The site examined here, on a tyrosine-specific protein phosphatase domain-containing protein from Pseudomonadota, poses a problem of mixed chemistry. Acidic and basic side chains lie among leucines and a methionine, so a binder must cover nonpolar surface while accommodating charges of both signs.

Target sequence: MADWKIDSLTLPDSQARIGLCGCPGQSASLYRDLLRLRNWGARGLVTLIEDHEFELLGVTSLPREIEALGMRWWHLPIRDMDTPDASFEIRWQKGGQELRSLLGEGFSVALHCRGGKGRTGTIAARLLVELGSAPALAIERVRAVRPGSIETRAQEEFVHACKLA

Starting 86-residue minibinder: MLPAEGATPEQREAAERLLRRILRRLREAAREAIAAGEPNPDRVLYRTKMAVKEEMKAQGLLTSEELRRFQATYRAARRIIQEHQQ

Structure prediction before any mutation:
């Protein structure tokens, strides 16, 4: 319980929340942690780990189990301790739009990477900025709900370069 | 490749020595896991990567160039394991 949790980021103009968590299935079973995401209210889960990390973290069944629980799934990989690359940005054109639409309609989504801080915090802050937040405030809010989020200067700079969508 | 703005030549040299030492652990971890006959050397390497990441954060070795070298070092170490497993 104390090792894995979903930290909630509220939105000013919606009842939706953005959830931030580490990779499910690391201390409890994958099914239990995914069920906790559904019971928390996640309409879907965004997975930010790279393809090779699924086996290393023991979560190769994650896409199948998410679907079986009736949640949507986005795979938007980012290299650990890094920022989105060109391939990510191509996927974000559609995925980002879908996430922002769900959030605007009052549906919650959750984000995870390995630790739920660097990559996860960066994309959580990006979503806040794309929904209207000033970048500095977005970073502060993400760090307030999940201390240690947004782990590198490059990740901070990335958030500062994000724009209202 | 220069360290953080405002660093002296002595500070840059010390940071470079430290980074090389830290990344050496990562390069060596792949070969050591193979030599030890580890059943899953990729997981051993991944644990070492996480420890190196935490040490780099603690030592403030977080410039773009330092992080690129970290990522390149990890990829090279993974290739060693992948080639051995053929």
């Amino acid at each position: 319980m104390a090792d894995w949790k979903i930290d909630s980021l509220t939105l000013p103009d919606s009842q939706a929340r953005i959830g931030l968590c580490g990779c499910p299935g690391q201390s409890a079973s994958l099914y239990r942690d995914l069920l906790r995401l559904r019971n928390w209210g996640a309409r879907g889960l965004v997975t930010l780990i790279e393809d090779h990390e699924f086996e290393l973290l023991g979560v190769t069944s994650l896409p199948r189990e998410i679907e079986a629980l009736g949640m949507r799934w986005w795979h938007l990989p980012i290299r650990d301790m890094d920022t989105p690359d060109a391939s990510f940005e191509i996927r974000w054109q559609k995925g980002g739009q879908e996430l922002r639409s769900l959030l605007g309609e009052g549906f919650s989504v959750a984000l995870h990477c390995r630790g739920g801080k660097g990559r996860t915090g960066t994309i959580a802050a990006r979503l806040l900025v794309e929904l209207g937040s000033a970048p500095a405030l977005a970073i502060e809010r993400v760090r307030a709900v999940r201390p240690g989020s947004i782990e590198t200067r490059a990740q901070e700079e990335f958030v500062h370069a994000c724009k209202l969508a | 490749m220069l360290p953080a703005e405002g660093a002296t030549p002595e500070q840059r040299e010390a940071a470079e020595r430290l980074l090389r030492r830290i990344l050496r652990r990562l390069r060596e971890a792949a070969r050591e896991a193979i030599a030890a006959g580890e059943p899953n050397p990729d997981r051993v390497l991944y644990r070492t990567k996480m420890a190196v990441k935490e040490e780099m954060k603690a030592q403030g070795l977080l410039t773009s160039e330092e992080l690129r070298r970290f990522q390149a070092t990890y990829r090279a170490a993974r290739r060693i394991i992948q080639e051995h497993q053929q």

All structures and effects on binding were computed, not measured. Each mutant was made from, and compared with, the best design so far, termed the template. Residues belong to the binder unless assigned to the target.

## Positions 57 and 74

Lys57Arg with Tyr74Ser was predicted to be a downgrade to binding. In helix 2, Lys57 had paired with target Glu151 and lain against target Met81; in helix 3, Tyr74 had rested on target His52. The mutant could not be placed reliably, so neither the bulkier cation nor the lost ring could be singled out.

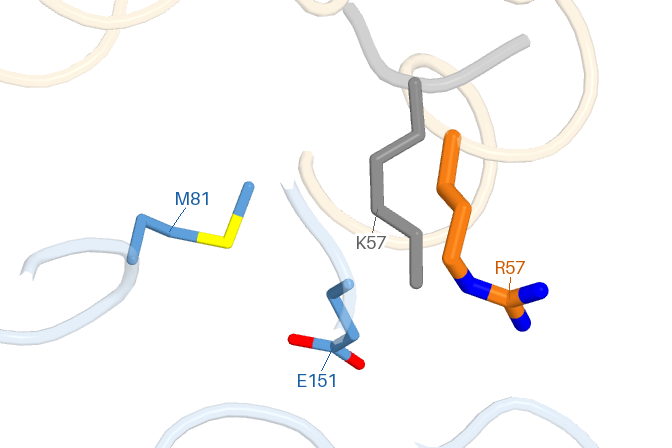
Lys57Arg beside target Met81 and Glu151, with the old side chain gray, the new one orange and target residues blue. The close-ups each come from a single predicted structure, whose polar contacts are dashed; the text counts only contacts that most of the models share.

## Positions 43 and 78

For Arg43Ala with Arg78Ser, predicted affinity declined. Arg43, in helix 2, had only grazed target Glu55 and Leu56, while Arg78, in helix 3, had leaned on target His52. Shortening both may have removed peripheral support, although the mutant's pose was uncertain.

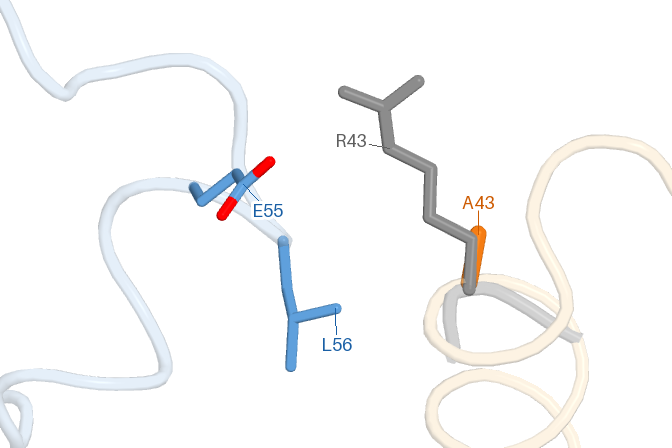
Arg43Ala near target Glu55 and Leu56, with the mutant superimposed on the template's pose.

## Positions 61 and 62

Leu61Gly with Leu62Phe was classed as neutral for predicted affinity. In this loop, position 61 made no lasting target contact either way, while Phe62 settled against target Met81, which leucine had only brushed. Lys57 shifted its packing from that methionine to target Glu151, and Lys53 lost packing against target Asp80, perhaps offsetting the gain. The template was retained.

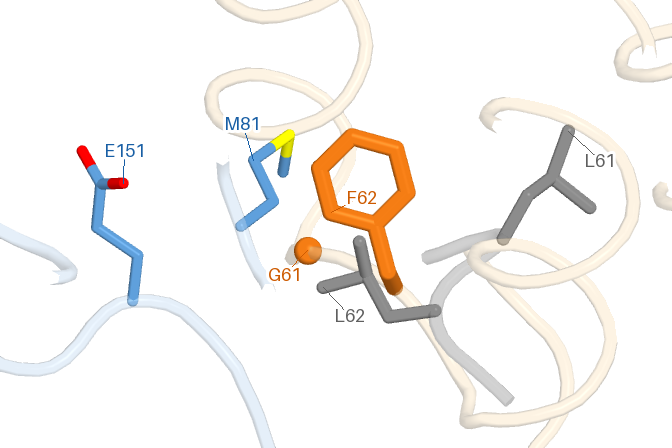
Leu62Phe and Leu61Gly with target Met81 and Glu151.

## Position 67

For Leu67Val, the predicted outcome was a large gain of affinity. In helix 3, leucine had contacted target Met81 and Thr152, whereas valine kept only the methionine. Lys49 gained packing against target Asp80, and Lys57 moved from target Met81 to Glu151. The shorter hydrophobic side chain may have let the helices seat better. This mutant became the template.

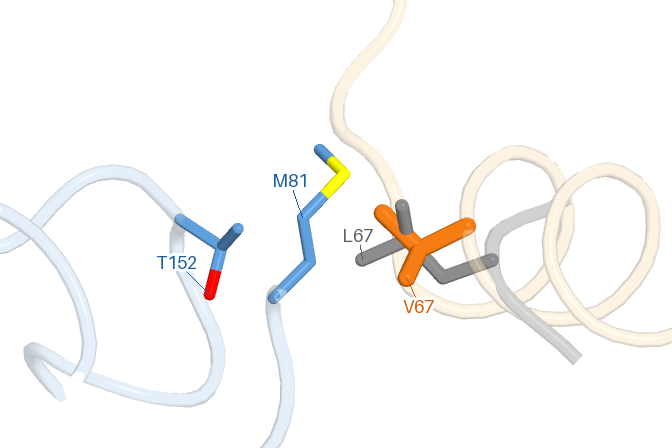
Leu67Val with target Met81 and Thr152.

## Positions 43, 71 and 74

Arg43Glu, Gln71Asn and Tyr74Leu together were computed to be strongly unfavorable. Arg43 had hydrogen-bonded to the backbone of target Glu55, Gln71 to target Arg79 and the Asp80 backbone, and Tyr74 had lightly touched target His52 and Leu56. No dependable pose emerged. Placing an acid near target Glu55 was one plausible, but unisolated, cause.

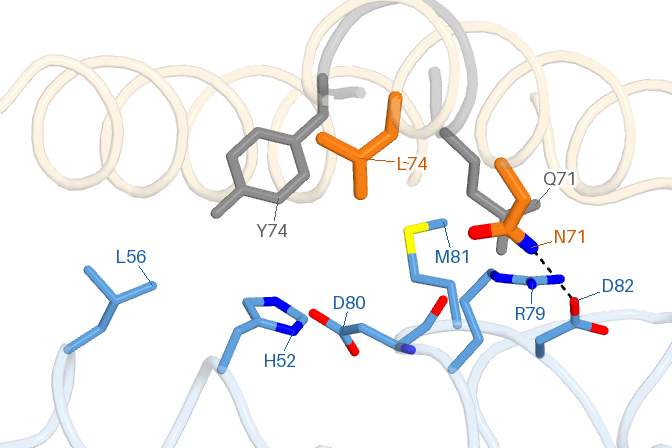
Gln71Asn and Tyr74Leu amid target His52, Leu56 and Arg79 to Asp82.

## Positions 42 and 70

The binder with Asp42Phe and Phe70Trp was predicted to be far weaker than the template. Asp42, in helix 2, had skimmed target Leu56, and Phe70, in helix 3, had lain against target Met81. Either larger side chain might have crowded the interface, but the pose was too uncertain to tell.

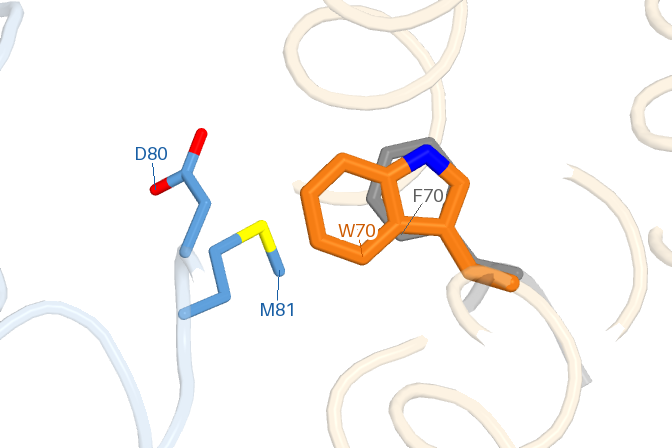
Phe70Trp beside target Asp80 and Met81.

## Positions 53 and 54

Lys53Phe with Glu54Ile, both in helix 2, amounted to a large predicted downgrade. Lys53 had bridged target Asp80 and Glu151. Phenylalanine packed against target Met81, Glu151 and Thr152 but could not pair with either acid, and position 54 stayed clear of the target. The lost salt bridges seemed the likeliest cause, uncompensated by new packing from Met50 and Val67.

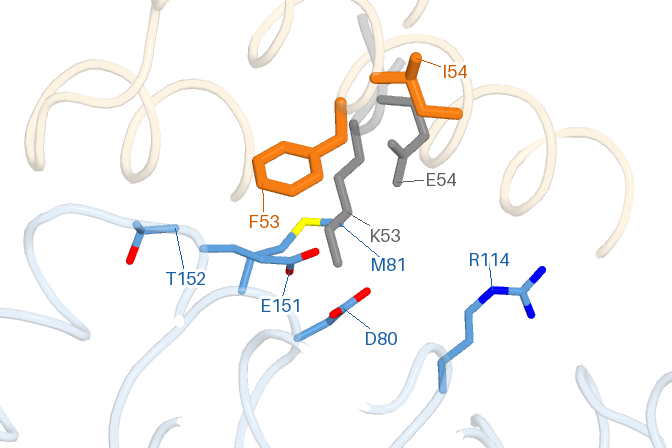
Lys53Phe and Glu54Ile with target Asp80, Met81, Arg114, Glu151 and Thr152.

## Positions 42 and 75

With Asp42Glu and Arg75Glu, predicted affinity improved. The longer Glu42 packed against target Leu56, and Arg43 gained a salt bridge to target Glu55. In helix 3, Arg75 had stood close to the like-charged target Arg79; glutamate scarcely touched it, suggesting relief of repulsion rather than a new ion pair. Either change could have contributed, and both were carried forward.

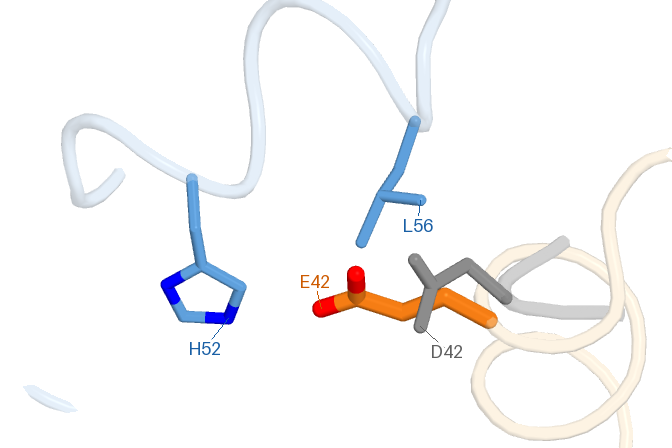
Asp42Glu near target His52 and Leu56.

## Positions 2 and 46

Leu2Phe with Tyr46Val was classed as strongly affinity-reducing in the prediction. Leu2, in the N-terminal loop, had rested on target Arg153. Tyr46, in helix 2, had hydrogen-bonded to target Glu53 and contacted target Leu56, Leu57 and Arg114. Valine has neither that reach nor a hydroxyl, making it the likelier cause, though no reliable pose was obtained.

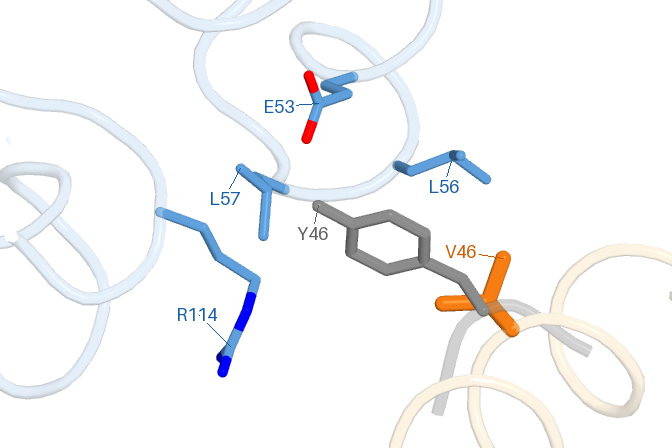
Tyr46Val with target Glu53, Leu56, Leu57 and Arg114.

## Position 78

For Arg78Lys, the predicted outcome was a large loss of affinity. Arginine had packed against target His52, which lysine only grazed. Since the charge was conserved, the broad, flat guanidinium group was probably what suited the histidine ring.

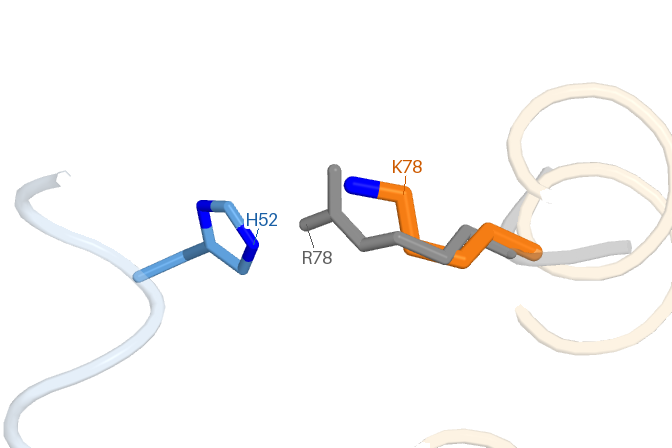
Arg78Lys beside target His52.

## Positions 50 and 62

Met50Gln with Leu62Val was computed to be favorable. In helix 2, Gln50 preserved methionine's packing against target Arg114 and added a hydrogen bond, as an amide oxygen readily does with arginine. Val62 replaced glancing contacts with a main-chain hydrogen bond to the backbone of target Arg153. Their contributions were not separated, and both entered the template.

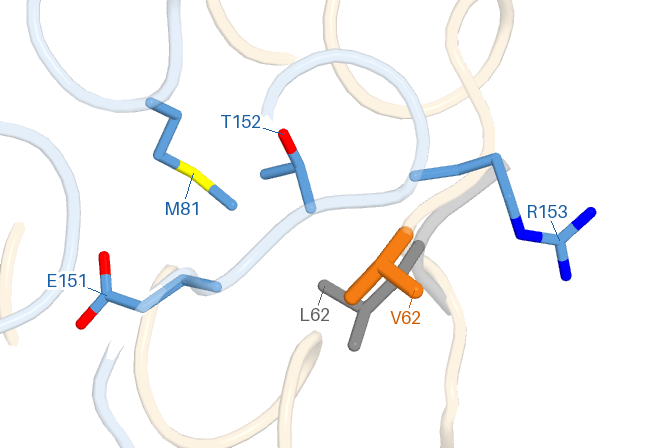
Leu62Val with target Met81, Glu151, Thr152 and Arg153.

## Positions 43, 63 and 71

The binder with Arg43Gln, Thr63Ser and Gln71Asn was predicted to be stronger than the template. Gln43 gave up the bonds to target Glu55 but still bonded to the target Leu56 backbone. Loop position 63 remained marginal to target Arg153. Asn71 lost its hydrogen bond to target Arg79 but kept the packing and the bond to the target Asp80 backbone. Tyr74 gained a hydrogen bond to target His52, although the contacts did not fully explain the improvement. All three changes were kept, including Gln71Asn, which had fared badly in different company.

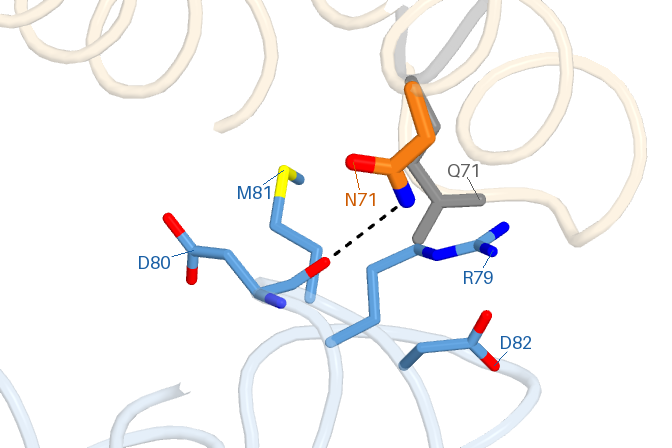
Gln71Asn with target Arg79, Asp80, Met81 and Asp82.

## Positions 64 and 78

Ser64Ala with Arg78Thr represented a large predicted downgrade. Ala64, in helix 3, lost only a faint contact with target Ala154, but Thr78 no longer reached target His52. Tyr74's bond to that histidine and Glu42's packing on target Leu56 also disappeared. Given the lysine result, losing Arg78 was the more plausible cause.

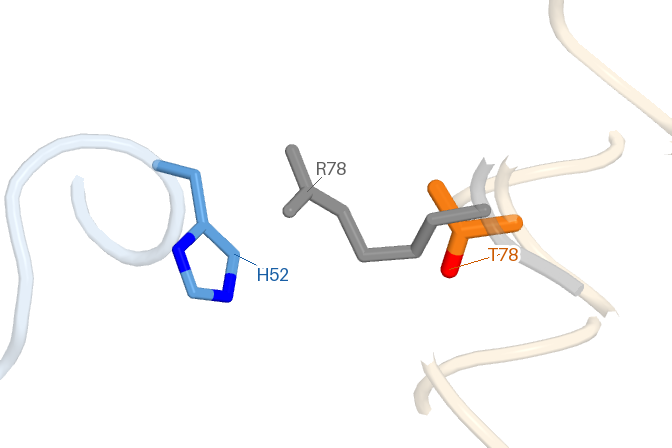
Arg78Thr beside target His52.

## Position 4

For Ala4Arg, predicted affinity held steady, and the template stood. Both side chains only brushed target Arg153, suggesting that this N-terminal loop position was too peripheral for the added charge to matter.

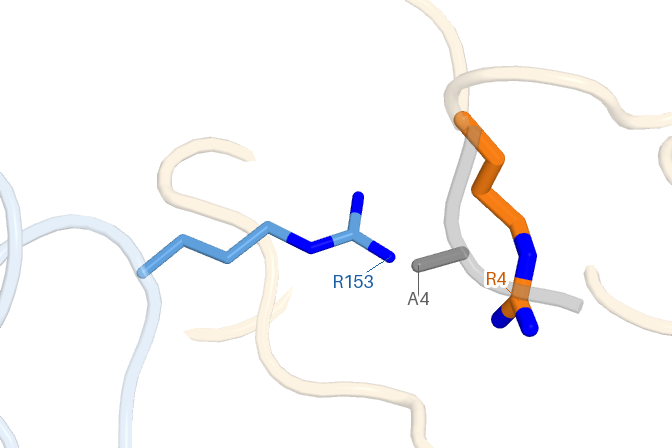
Ala4Arg near target Arg153, with the template superimposed on the mutant's pose.

## Positions 4 and 64

Ala4Ser with Ser64Gly was classed as neutral for predicted affinity and was not adopted. Slight contacts with target Arg153 and Ala154, respectively, vanished at little apparent cost, consistent with both positions lying at the rim.

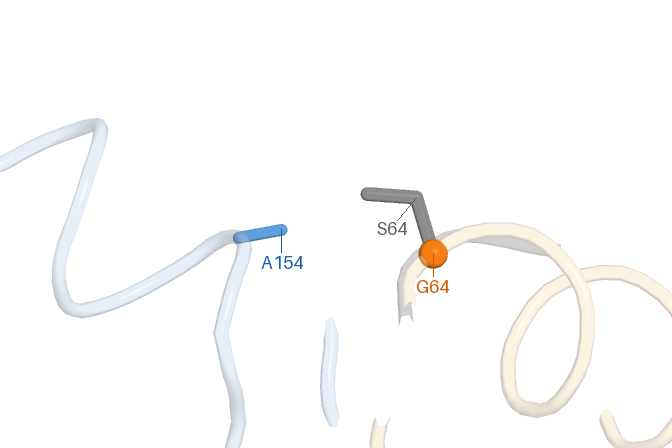
Ser64Gly near target Ala154.

## Positions 49 and 71

For Lys49Val with Asn71Trp, the predicted outcome was a large loss of affinity. Val49, in helix 2, forfeited the salt bridge to target Asp80, while Trp71 kept the backbone bond and added packing there. Glu54 gained a salt bridge to target Arg114, but Lys53 lost its bridge to target Glu151, Tyr46 its packing on target Glu53, and Tyr74 its bond to target His52. The missing charge, the bulky indole or both may have unsettled the interface.

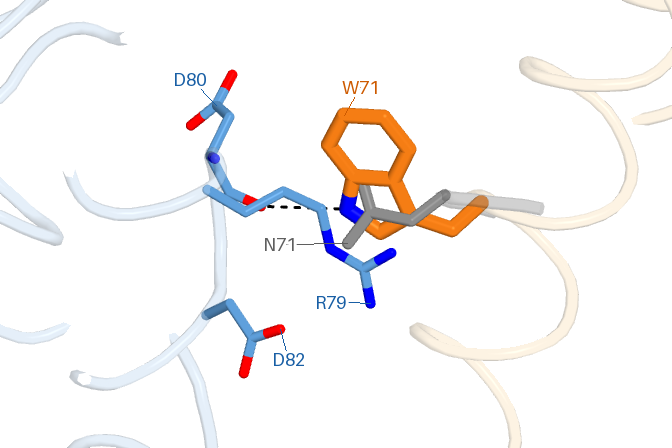
Asn71Trp with target Arg79, Asp80 and Asp82.

## Requirements of the site

The best design carried Asp42Glu, Arg43Gln, Met50Gln, Leu62Val, Thr63Ser, Leu67Val, Gln71Asn and Arg75Glu. It was predicted to bind far better than the starting design, through a confidently modelled interface.

Final sequence: MLPAEGATPEQREAAERLLRRILRRLREAAREAIAAGEPNPEQVLYRTKQAVKEEMKAQGLVSSEEVRRFNATYEAARRIIQEHQQ

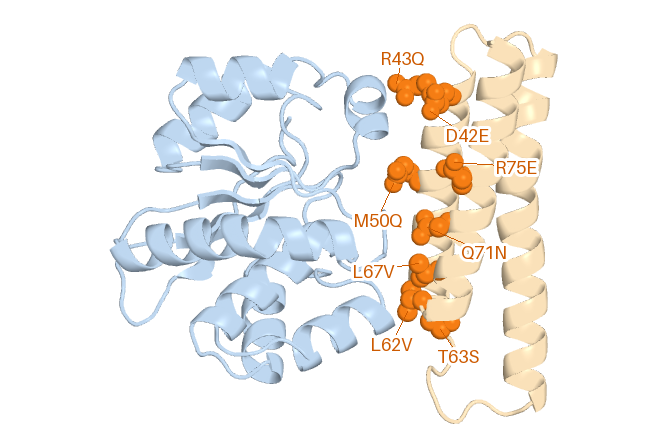
The final complex, with the target pale blue, the binder pale orange and side chains differing from the start as orange spheres.

The predictions favored lysines at 49, 53 and 57 facing target Asp80 and Glu151, and tyrosine at 46 spanning target Glu53, Leu56, Leu57 and Arg114. Target Met81 was best covered by the compact Val67 alongside Phe70, and target His52 by Arg78 and Tyr74. Amides at 43, 50 and 71 supplied hydrogen bonds, Glu42 reached target Leu56, and Val62 paired with the target Arg153 backbone. Only the preferences at 67 and 78 rested on single changes.

The predictions disfavored replacing Arg78, even with lysine, as well as combinations that made Lys49 or Lys53 hydrophobic, shortened Tyr46 or put tryptophan at 70 or 71. They also suggested avoiding a positive charge at 75, beside target Arg79.